# Side-chain replacements in a minibinder against a DinB-like protein

The target was a DinB-like domain-containing protein from Actinomycetes, and the sequence used may represent a single domain of it.

Target sequence: MPTAAVPPLPAEDHVCRTCGLDFAALSVEDAAALVAAVPQRARAVVEGRPDADLRRRPDPGTWSAAEYLCHLRDVHVTTTIRLHRARTEELPVVEPMLNDLRARRFRYADCDVPAVLGELAAAVAGVADELRRVGPDGWERQVTRLPGEERTVRWLLRNAAHEGRHHLADVERGLRAARPPAARG

Starting minibinder, 93 residues: GITHSDIVNFVLLNPDAIAIAELILKNYVSGSKAEKIVKKIREKSREMTEDELEKFADKVEEKLRKKIKKEPNEGNIPEFIVETLLISEELIS

Structure prediction before any mutation:
């Protein structure tokens, strides 16, 4: 069965009702700091958890921690590429990530979590490297996905920051709900 | 190890990665030919539903396995990426 139409991109000035992140209020410096913190935060969220807990979906419609980690790695790989293309091409057309297809096809459920954490760290470093190449006028450069979905380089960075904050919070809540962490020593 | 499926998934199911694949292809064909091939693949892929794209990827993988029997590794990944693009372009012709 074909899946539903690809959801619209969050607006340039998106406010997430779940995590409260306000894109318009998020400076590029603060967004970059949020992205840079993702590898450490991901490790902290999963620390001390058995592998089986990391692979368990909270319910059939909600990804496991392992699946979200693969998604975040891929978000940062894609963001690195899109930042590069925004800098080097005029209004490049980007393709949707097709999240559920990717999760099945790349077998997110079967990933090696320590390896994925390393890959995520490398992808985040890639984002940082591309950000260092954004000149003063570069923040206004745009990509497009569909008519009416032009997004700036600022948005690419803010969206990556949102993905990390939003989904790591979801992962943490899901792990706490299924099994509270062992008492701290 | 790296598999034929991994290469096909990278090239076709990461459309933004196809720009990187184009750069690799430019080492094997003229720049203008590489651009035409990748443009055709991107345009056709945008017309596909997720189910159609998955079936297309499976067909490309099948042909890739027949064309290159050896397994991918760090030393020969560019050969596999190039063949994936060429097979894709052939199938959408």
């Amino acid at each position: 069965m074909p899946t539903a139409a690809v959801p619209p991109l969050p607006a340039e000035d998106h406010v997430c009702r779940t995590c409260g992140l306000d894109f318009a209020a998020l400076s590029v410096e603060d967004a970059a700091a949020l992205v840079a913190a993702v590898p450490q935060r991901a490790r902290a969220v999963v620390e001390g958890r058995p592998d089986a807990d990391l692979r368990r979906r909270p319910d059939p419609g909600t990804w496991s921690a392992a699946e979200y980690l693969c998604h975040l790695r891929d978000v940062h790989v894609t963001t690195t590429i899109r930042l590069h293309r925004a800098r080097t091409e005029e209004l490049p057309v980007v393709e949707p990530m097709l999240n559920d297809l990717r999760a099945r096809r790349f077998r997110y459920a079967d990933c090696d979590v320590p390896a994925v954490l390393g890959e995520l760290a490398a992808a985040v470093a890639g984002v940082a490297d591309e950000l260092r190449r954004v000149g003063p006028d570069g923040w206004e450069r745009q990509v497009t996905r569909l008519p009416g979905e032009e997004r700036t380089v600022r948005w690419l960075l803010r969206n990556a920051a949102h993905e990390g904050r939003h989904h790591l919070a979801d992962v943490e809540r899901g792990l706490r709900a299924a099994r509270p962490p062992a008492a701290r020593g | 190890g790296i598999t034929h499926s991994d290469i096909v998934n990278f090239v076709l199911l990461n459309p933004d990665a196809i720009a990187i694949a184009e750069l690799i292809l430019k080492n094997y064909v003229s720049g203008s030919k590489a651009e035409k091939i990748v443009k055709k693949i991107r345009e056709k892929s945008r017309e596909m539903t997720e189910d159609e794209l998955e079936k297309f990827a499976d067909k490309v993988e099948e042909k890739l396995r027949k064309k290159i029997k050896k397994e991918p590794n760090e030393g020969n990944i560019p050969e596999f990426i190039v063949e994936t693009l060429l097979i894709s372009e052939e199938l959408i012709s």

The site centred on a target helix bearing the hydrophobic Leu101 and Phe106 among the basic Arg102, Arg104 and Arg105. It extended across the loop from Val93 to Leu98 to helical Arg82 and Arg85, and to Arg145 and Leu146 on a strand. All structures were predicted and all binding outcomes inferred from them; nothing was measured. Each trial modified the best design so far, termed the incumbent, and was compared with it.

1. Leu13→Met with Asp51→Asn gave a predicted loss. Binder Leu13, on helix 1, had rested against target Leu101, Arg105 and Phe106, its backbone hydrogen-bonded to Arg102, whereas binder Asp51 had no stable partner. The variant could not be placed reliably on the target. Disturbed packing at position 13 was a plausible cause, but the two replacements were not separated.

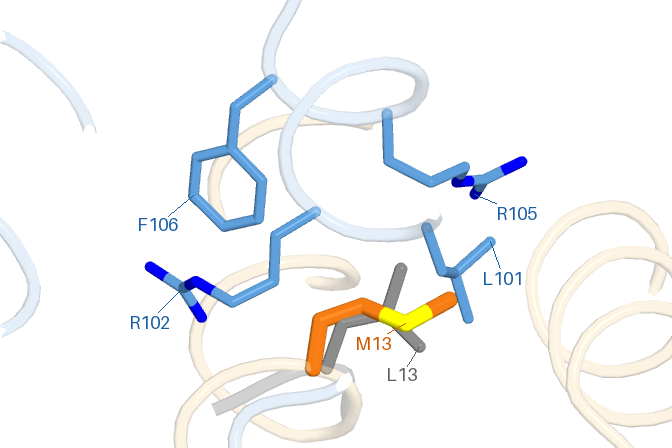
Leu13→Met, with the old side chain in gray, the new one in orange, and target Leu101, Arg102, Arg105 and Phe106 in blue. Here and below, any dashes link polar atoms that lie close in one sampled model; the description keeps to bonds found in a majority of the models.

2. The combination of Asp16→Tyr and Asp58→Leu was predicted to bind more weakly. Asp16, in a binder loop, had formed a salt bridge with target Arg85 and a hydrogen bond to the Glu95 backbone. Asp58, on binder helix 4, had paired with target Arg105. No dependable complex emerged, perhaps because two charges complementary to the site were removed together.

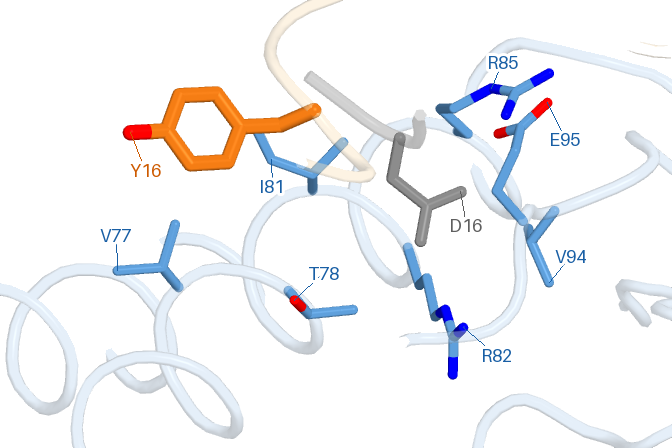
Asp16→Tyr beside target Ile81, Arg82, Arg85, Val94 and Glu95.

3. Glu54→Arg was computed to be strongly unfavorable. The glutamate, on binder helix 4, had touched target Leu101 and formed a salt bridge with Arg104. Arginine left the binding mode uncertain, presumably because it brought a positive charge up to an already basic helix.

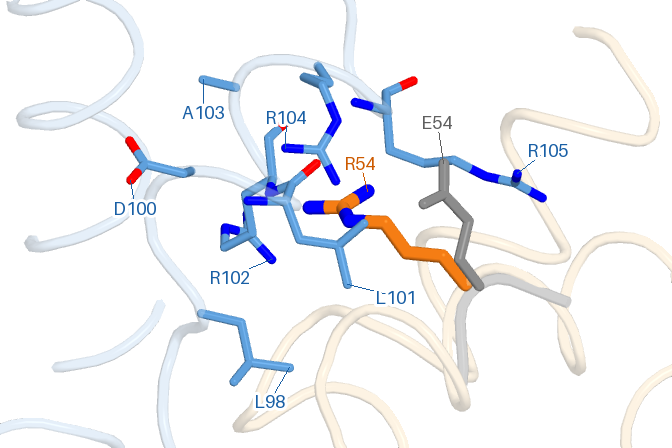
Glu54→Arg, superimposed on the earlier design's pose, near target Leu101, Arg104 and Arg105.

4. Arg46→Ala left predicted binding essentially unchanged, and the starting design remained the incumbent. The arginine, on binder helix 3, had contacted target Val93 and paired with Glu95, while alanine made no persistent contact. That salt bridge apparently contributed little net benefit, as is common for ion pairs that compete with water.

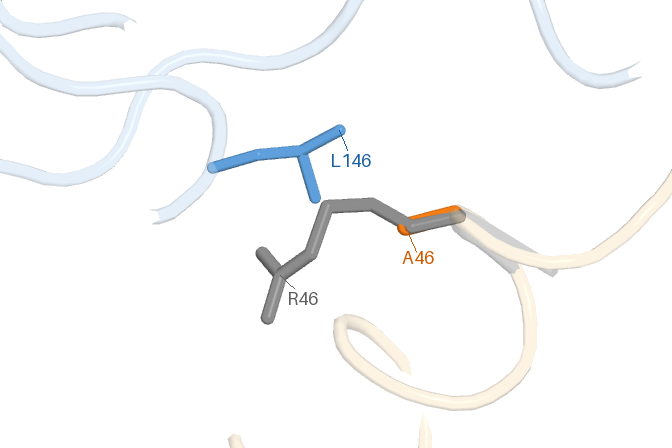
Arg46→Ala near target Leu146, with the old binder superimposed on the new pose.

5. With Glu54→Asp, predicted binding was stronger, and the variant became the incumbent. Aspartate preserved the contacts with target Leu101 and Arg104, and added both a salt bridge and a hydrogen bond from its own backbone to Arg105. Binder Ala57 also came against that arginine. A side chain shorter by one methylene seemed to position the carboxylate where it could engage both arginines.

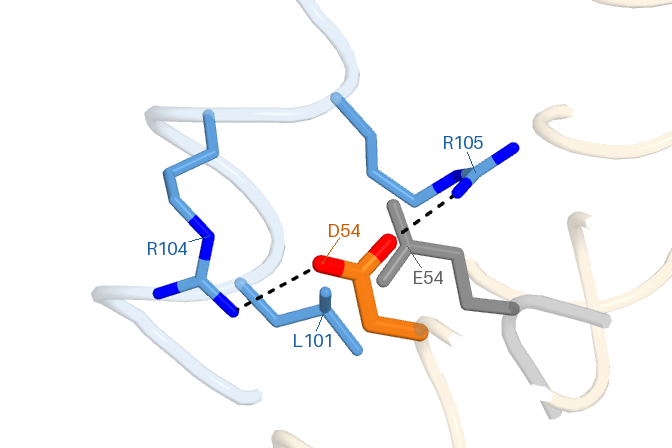
Glu54→Asp with target Leu101, Arg104 and Arg105.

6. Asn9→Ile produced a large predicted loss. On binder helix 1, the asparagine had hydrogen-bonded to target Arg105 and lain against both that residue and Phe106. Isoleucine is branched and has no polar side-chain group, so the missing amide may explain why no credible bound arrangement was found.

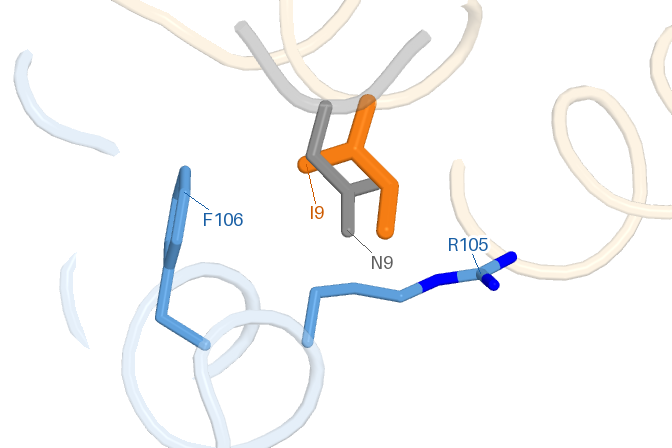
Asn9→Ile next to target Arg105 and Phe106.

7. Leu13→Phe together with Ala57→Gln was computed to be unfavorable. Binder Leu13 had sat among target Leu101, Arg105 and Phe106, and binder Ala57 had touched the same arginine. Both replacements added bulk, and the variant had no well-defined position on the target. Crowding was a reasonable inference, although it could have arisen at either position.

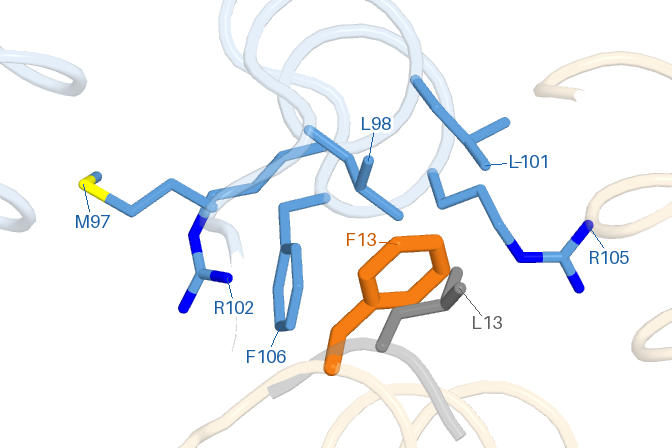
Leu13→Phe amid target Leu98, Leu101, Arg102, Arg105 and Phe106.

8. The Asp54→Gln variant was predicted to bind much more weakly. Aspartate had bridged target Arg104 and Arg105, and with glutamine the complex could not be modelled with confidence. Glutamine resembles the original glutamate in shape but is neutral, which pointed to negative charge as the important property here.

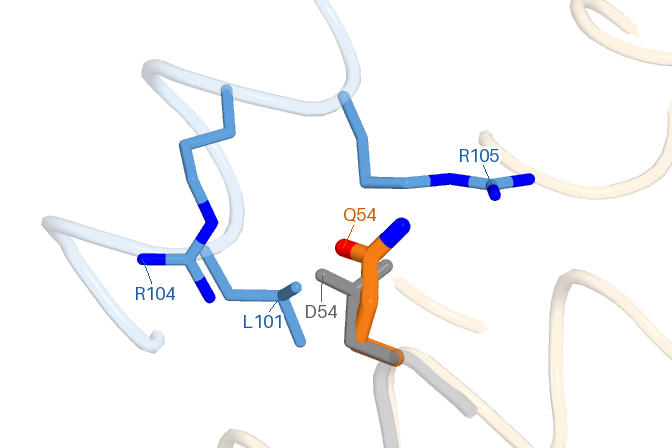
Asp54→Gln facing target Leu101, Arg104 and Arg105.

9. A large predicted loss followed Asp54→Ala and Asp58→Gly. These replacements removed the binder carboxylates that had paired with target Arg104 and Arg105, and no reliable placement remained. Lost electrostatic attraction was the likeliest explanation, though glycine may also have destabilized helix 4.

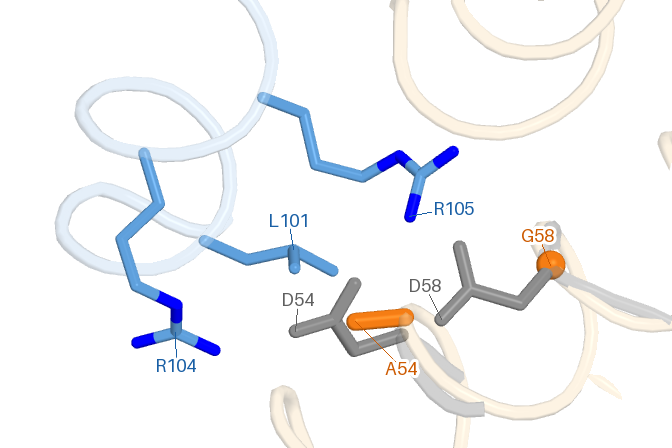
Asp54→Ala and Asp58→Gly, overlaid on the earlier design's pose, with target Leu101, Arg104 and Arg105.

10. Leu13→Val with Ile18→Leu gave a large predicted gain, and both were carried forward. Valine still touched target Leu101 and Phe106 but leaned on Arg102 in place of Arg105. On binder helix 2, Leu18 reached target Glu95, where isoleucine had made no lasting contact. Between these positions, binder Pro15 met target Arg102, and binder Asp16 gained a salt bridge with target Arg82 and contact with Val94. Binder Asp16 and Ala57 parted from target Ile81 and Arg105, respectively. The smaller valine may have let the loop settle more closely, but this trial alone could not apportion the gain.

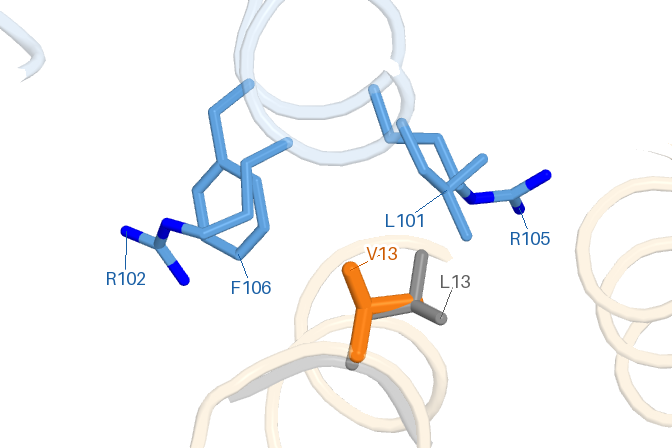
Leu13→Val among target Leu101, Arg102, Arg105 and Phe106.

11. After Asp54→Asn and Asp58→Trp, predicted binding was far weaker. Asparagine stayed against target Leu101 and hydrogen-bonded to Arg105, but could not maintain the salt bridges to Arg104 and Arg105. Tryptophan only grazed the arginine with which binder Asp58 had paired. Neutral contacts appeared to be poor substitutes for these ion pairs.

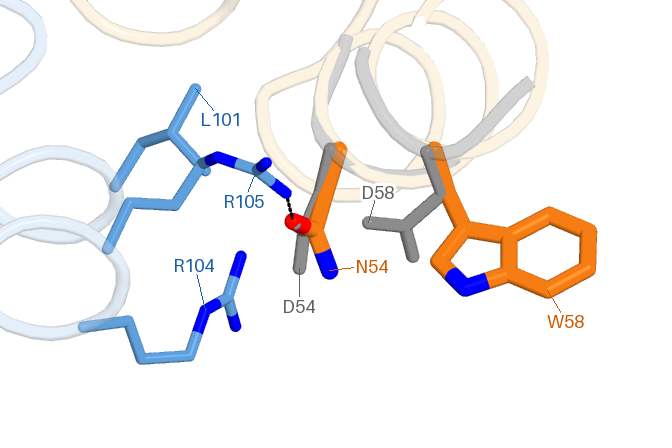
Asp54→Asn and Asp58→Trp opposite target Leu101, Arg104 and Arg105.

12. Asn9→Trp was computed to be highly unfavorable. The indole retained contact with target Arg105 and Phe106, but the hydrogen bond to Arg105 disappeared. Taken with the isoleucine variant, this suggested that hydrophobic packing could not replace a small polar group at binder position 9.

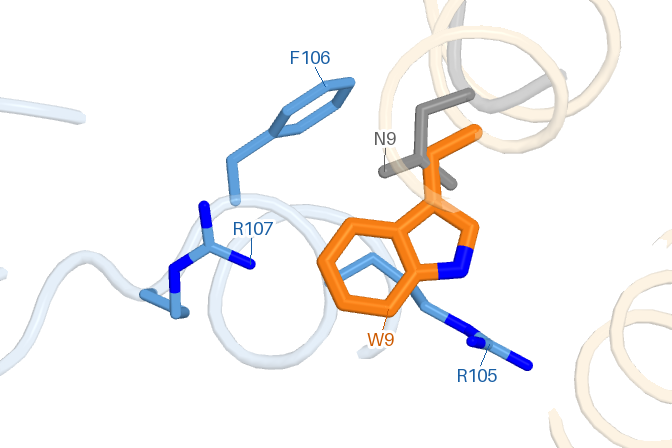
Asn9→Trp alongside target Arg105, Phe106 and Arg107.

13. Leu18→Phe and Leu53→Tyr made no appreciable difference to predicted binding and were not retained. Phenylalanine touched target Glu95 as leucine had. Tyrosine, on binder helix 4, kept the contact with target Leu101 and extended to Leu98. Both positions seemed to have room for a ring, although the added contact brought no evident advantage.

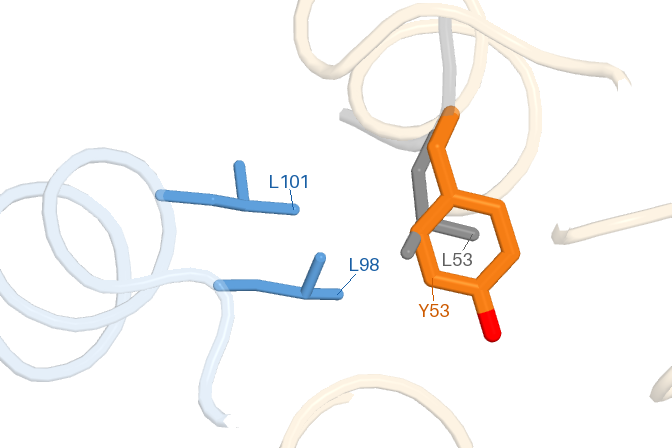
Leu53→Tyr beside target Leu98 and Leu101.

14. The variant carrying Leu18→Ile and Asp54→Gln was predicted to bind far more weakly. Isoleucine maintained contact with target Glu95. Glutamine lay against target Leu101 and Arg105 but lacked the aspartate's salt bridges and backbone hydrogen bond. Since Asp54→Gln alone had caused a large predicted loss in trial 8, it probably dominated here too.

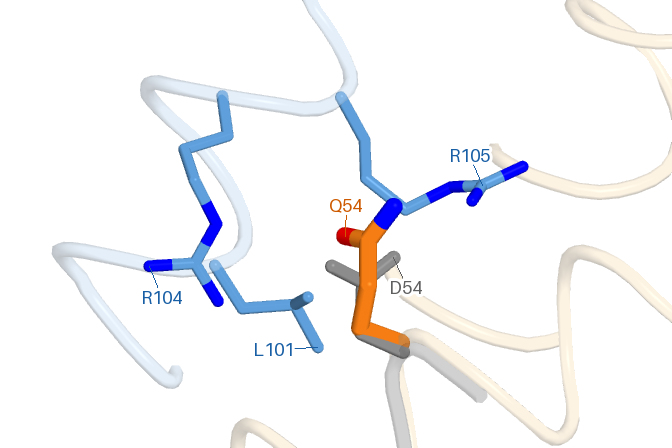
Asp54→Gln shown with target Leu101, Arg104 and Arg105.

15. Glu50→Tyr combined with Asp54→Leu resulted in a large predicted loss. Besides touching target Leu98 and Leu101, binder Glu50 had hydrogen-bonded to the backbone of target Asn99, Asp100 and Leu101. This resembled a helix cap, in which a carboxylate accepts bonds from exposed amides in the first turn. The variant's placement was unresolved, and the cost of removing this cap could not be distinguished from that of losing the salt bridges at position 54.

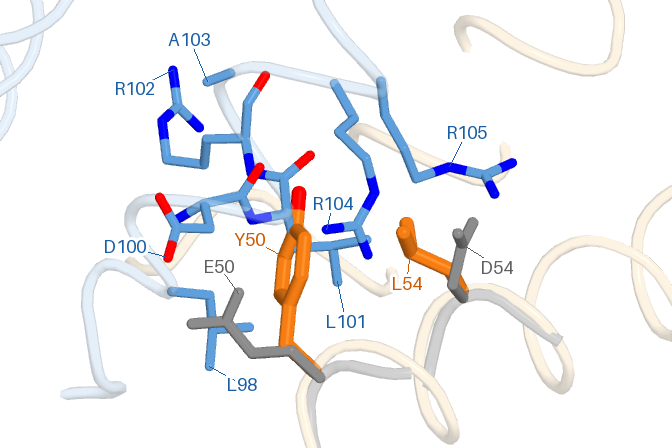
Glu50→Tyr and Asp54→Leu, mapped onto the earlier design's pose, near target Leu98, Asp100, Leu101, Arg104 and Arg105.

16. With His4→Tyr and Arg46→Phe, the binder was predicted to bind more tightly, and both replacements entered the incumbent. Binder Arg46 had by this stage been hydrogen-bonded to the backbones of target Val94 and Arg145 and had touched Leu146. Phenylalanine exchanged those bonds for packing across target Val93, Glu95, Pro96, Arg145 and Leu146, whose aliphatic portions can accommodate a ring. Binder position 4 had no consistent contact before or after, so Phe46 was the likelier contributor, although it was not tested alone.

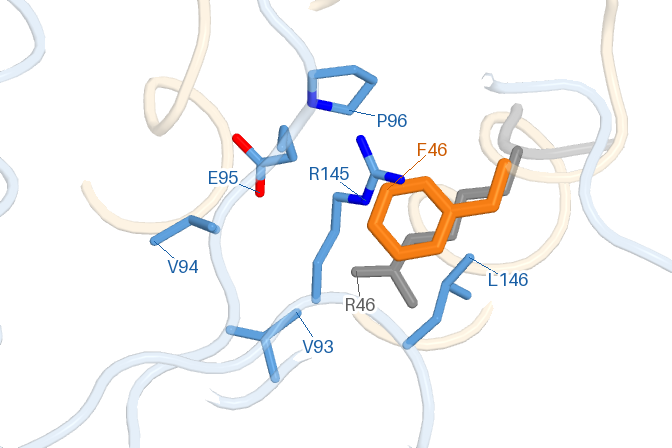
Arg46→Phe with target Val93, Val94, Glu95, Pro96, Arg145 and Leu146.

17. The reversion Val13→Leu brought a predicted loss. Leucine kept the backbone hydrogen bond to target Arg102 but rested on Arg105, giving up valine's packing against Leu101, Arg102 and Phe106. Binder Pro15 withdrew from target Arg102, and binder Asp16 shifted to target Ile81, losing its Val94 contact and its bond to the Glu95 backbone. This isolated a benefit of valine and supported the inference that it helped seat the adjacent loop.

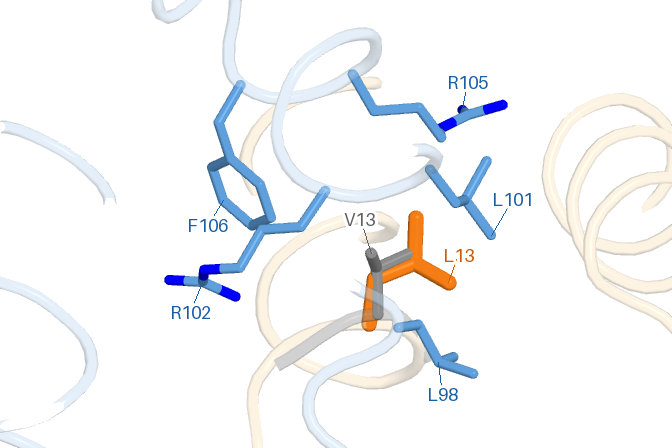
Val13→Leu near target Leu101, Arg102, Arg105 and Phe106.

18. Asn9→Trp, now made in the incumbent carrying Phe46, left predicted binding much weaker. Tryptophan contacted target Leu101 as well as Arg105 and Phe106, but forfeited the hydrogen bonds to the side chain and backbone of Arg105. Binder Val13 lost its packing with target Arg102 and Phe106, and binder Pro15 also separated from that arginine, suggesting that the bulky ring displaced its neighbours.

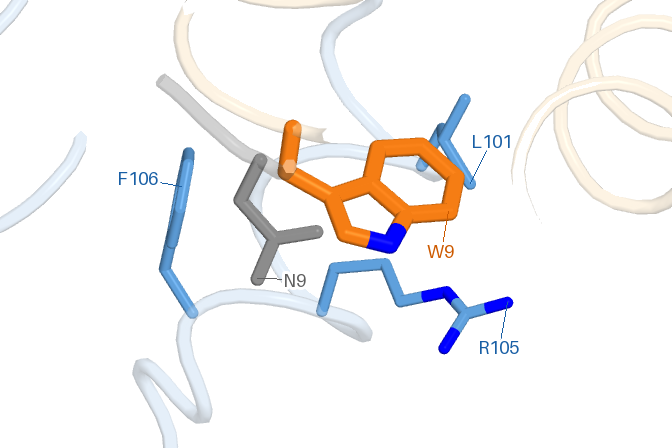
Asn9→Trp beside target Leu101, Arg105 and Phe106.

The best design overall was that of trial 16, which was predicted to bind far more tightly than the start and had a confidently modelled interface. It carried His4→Tyr, Leu13→Val, Ile18→Leu, Arg46→Phe and Glu54→Asp.

Final sequence: GITYSDIVNFVLVNPDALAIAELILKNYVSGSKAEKIVKKIREKSFEMTEDELDKFADKVEEKLRKKIKKEPNEGNIPEFIVETLLISEELIS

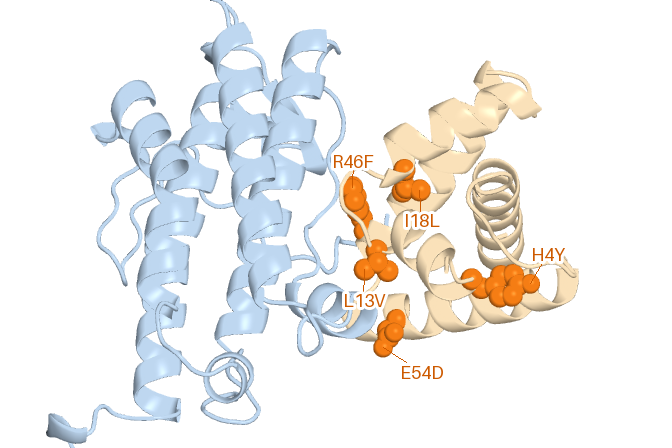
The whole final complex, with the target in pale blue, the binder in pale orange, and side chains differing from the start as orange spheres.

Taken together, the predictions favored a binder that met this target's arginines with carboxylates. The evidence was clearest at binder position 54, where aspartate engaged target Arg104 and Arg105, glutamate was second best, and every variant with a neutral or positive residue suffered a large predicted loss. Binder Asp16 paired with target Arg82 and Arg85, binder Asp58 paired with target Arg105, and binder Glu50 appeared to cap the target helix. These acids seemed worth preserving, although each was replaced only in combination.

Near target Leu101 and Phe106, the predictions favored compact binder side chains: a hydrogen-bonding asparagine at position 9 and valine at position 13. Aromatic bulk appeared better placed at binder position 46, against target Val93, Pro96 and Leu146, and was tolerated at positions 18 and 53. The changes to avoid, on this computed evidence, were removing or reversing the negative charge on helix 4, placing a hydrophobic residue at position 9, and enlarging position 13.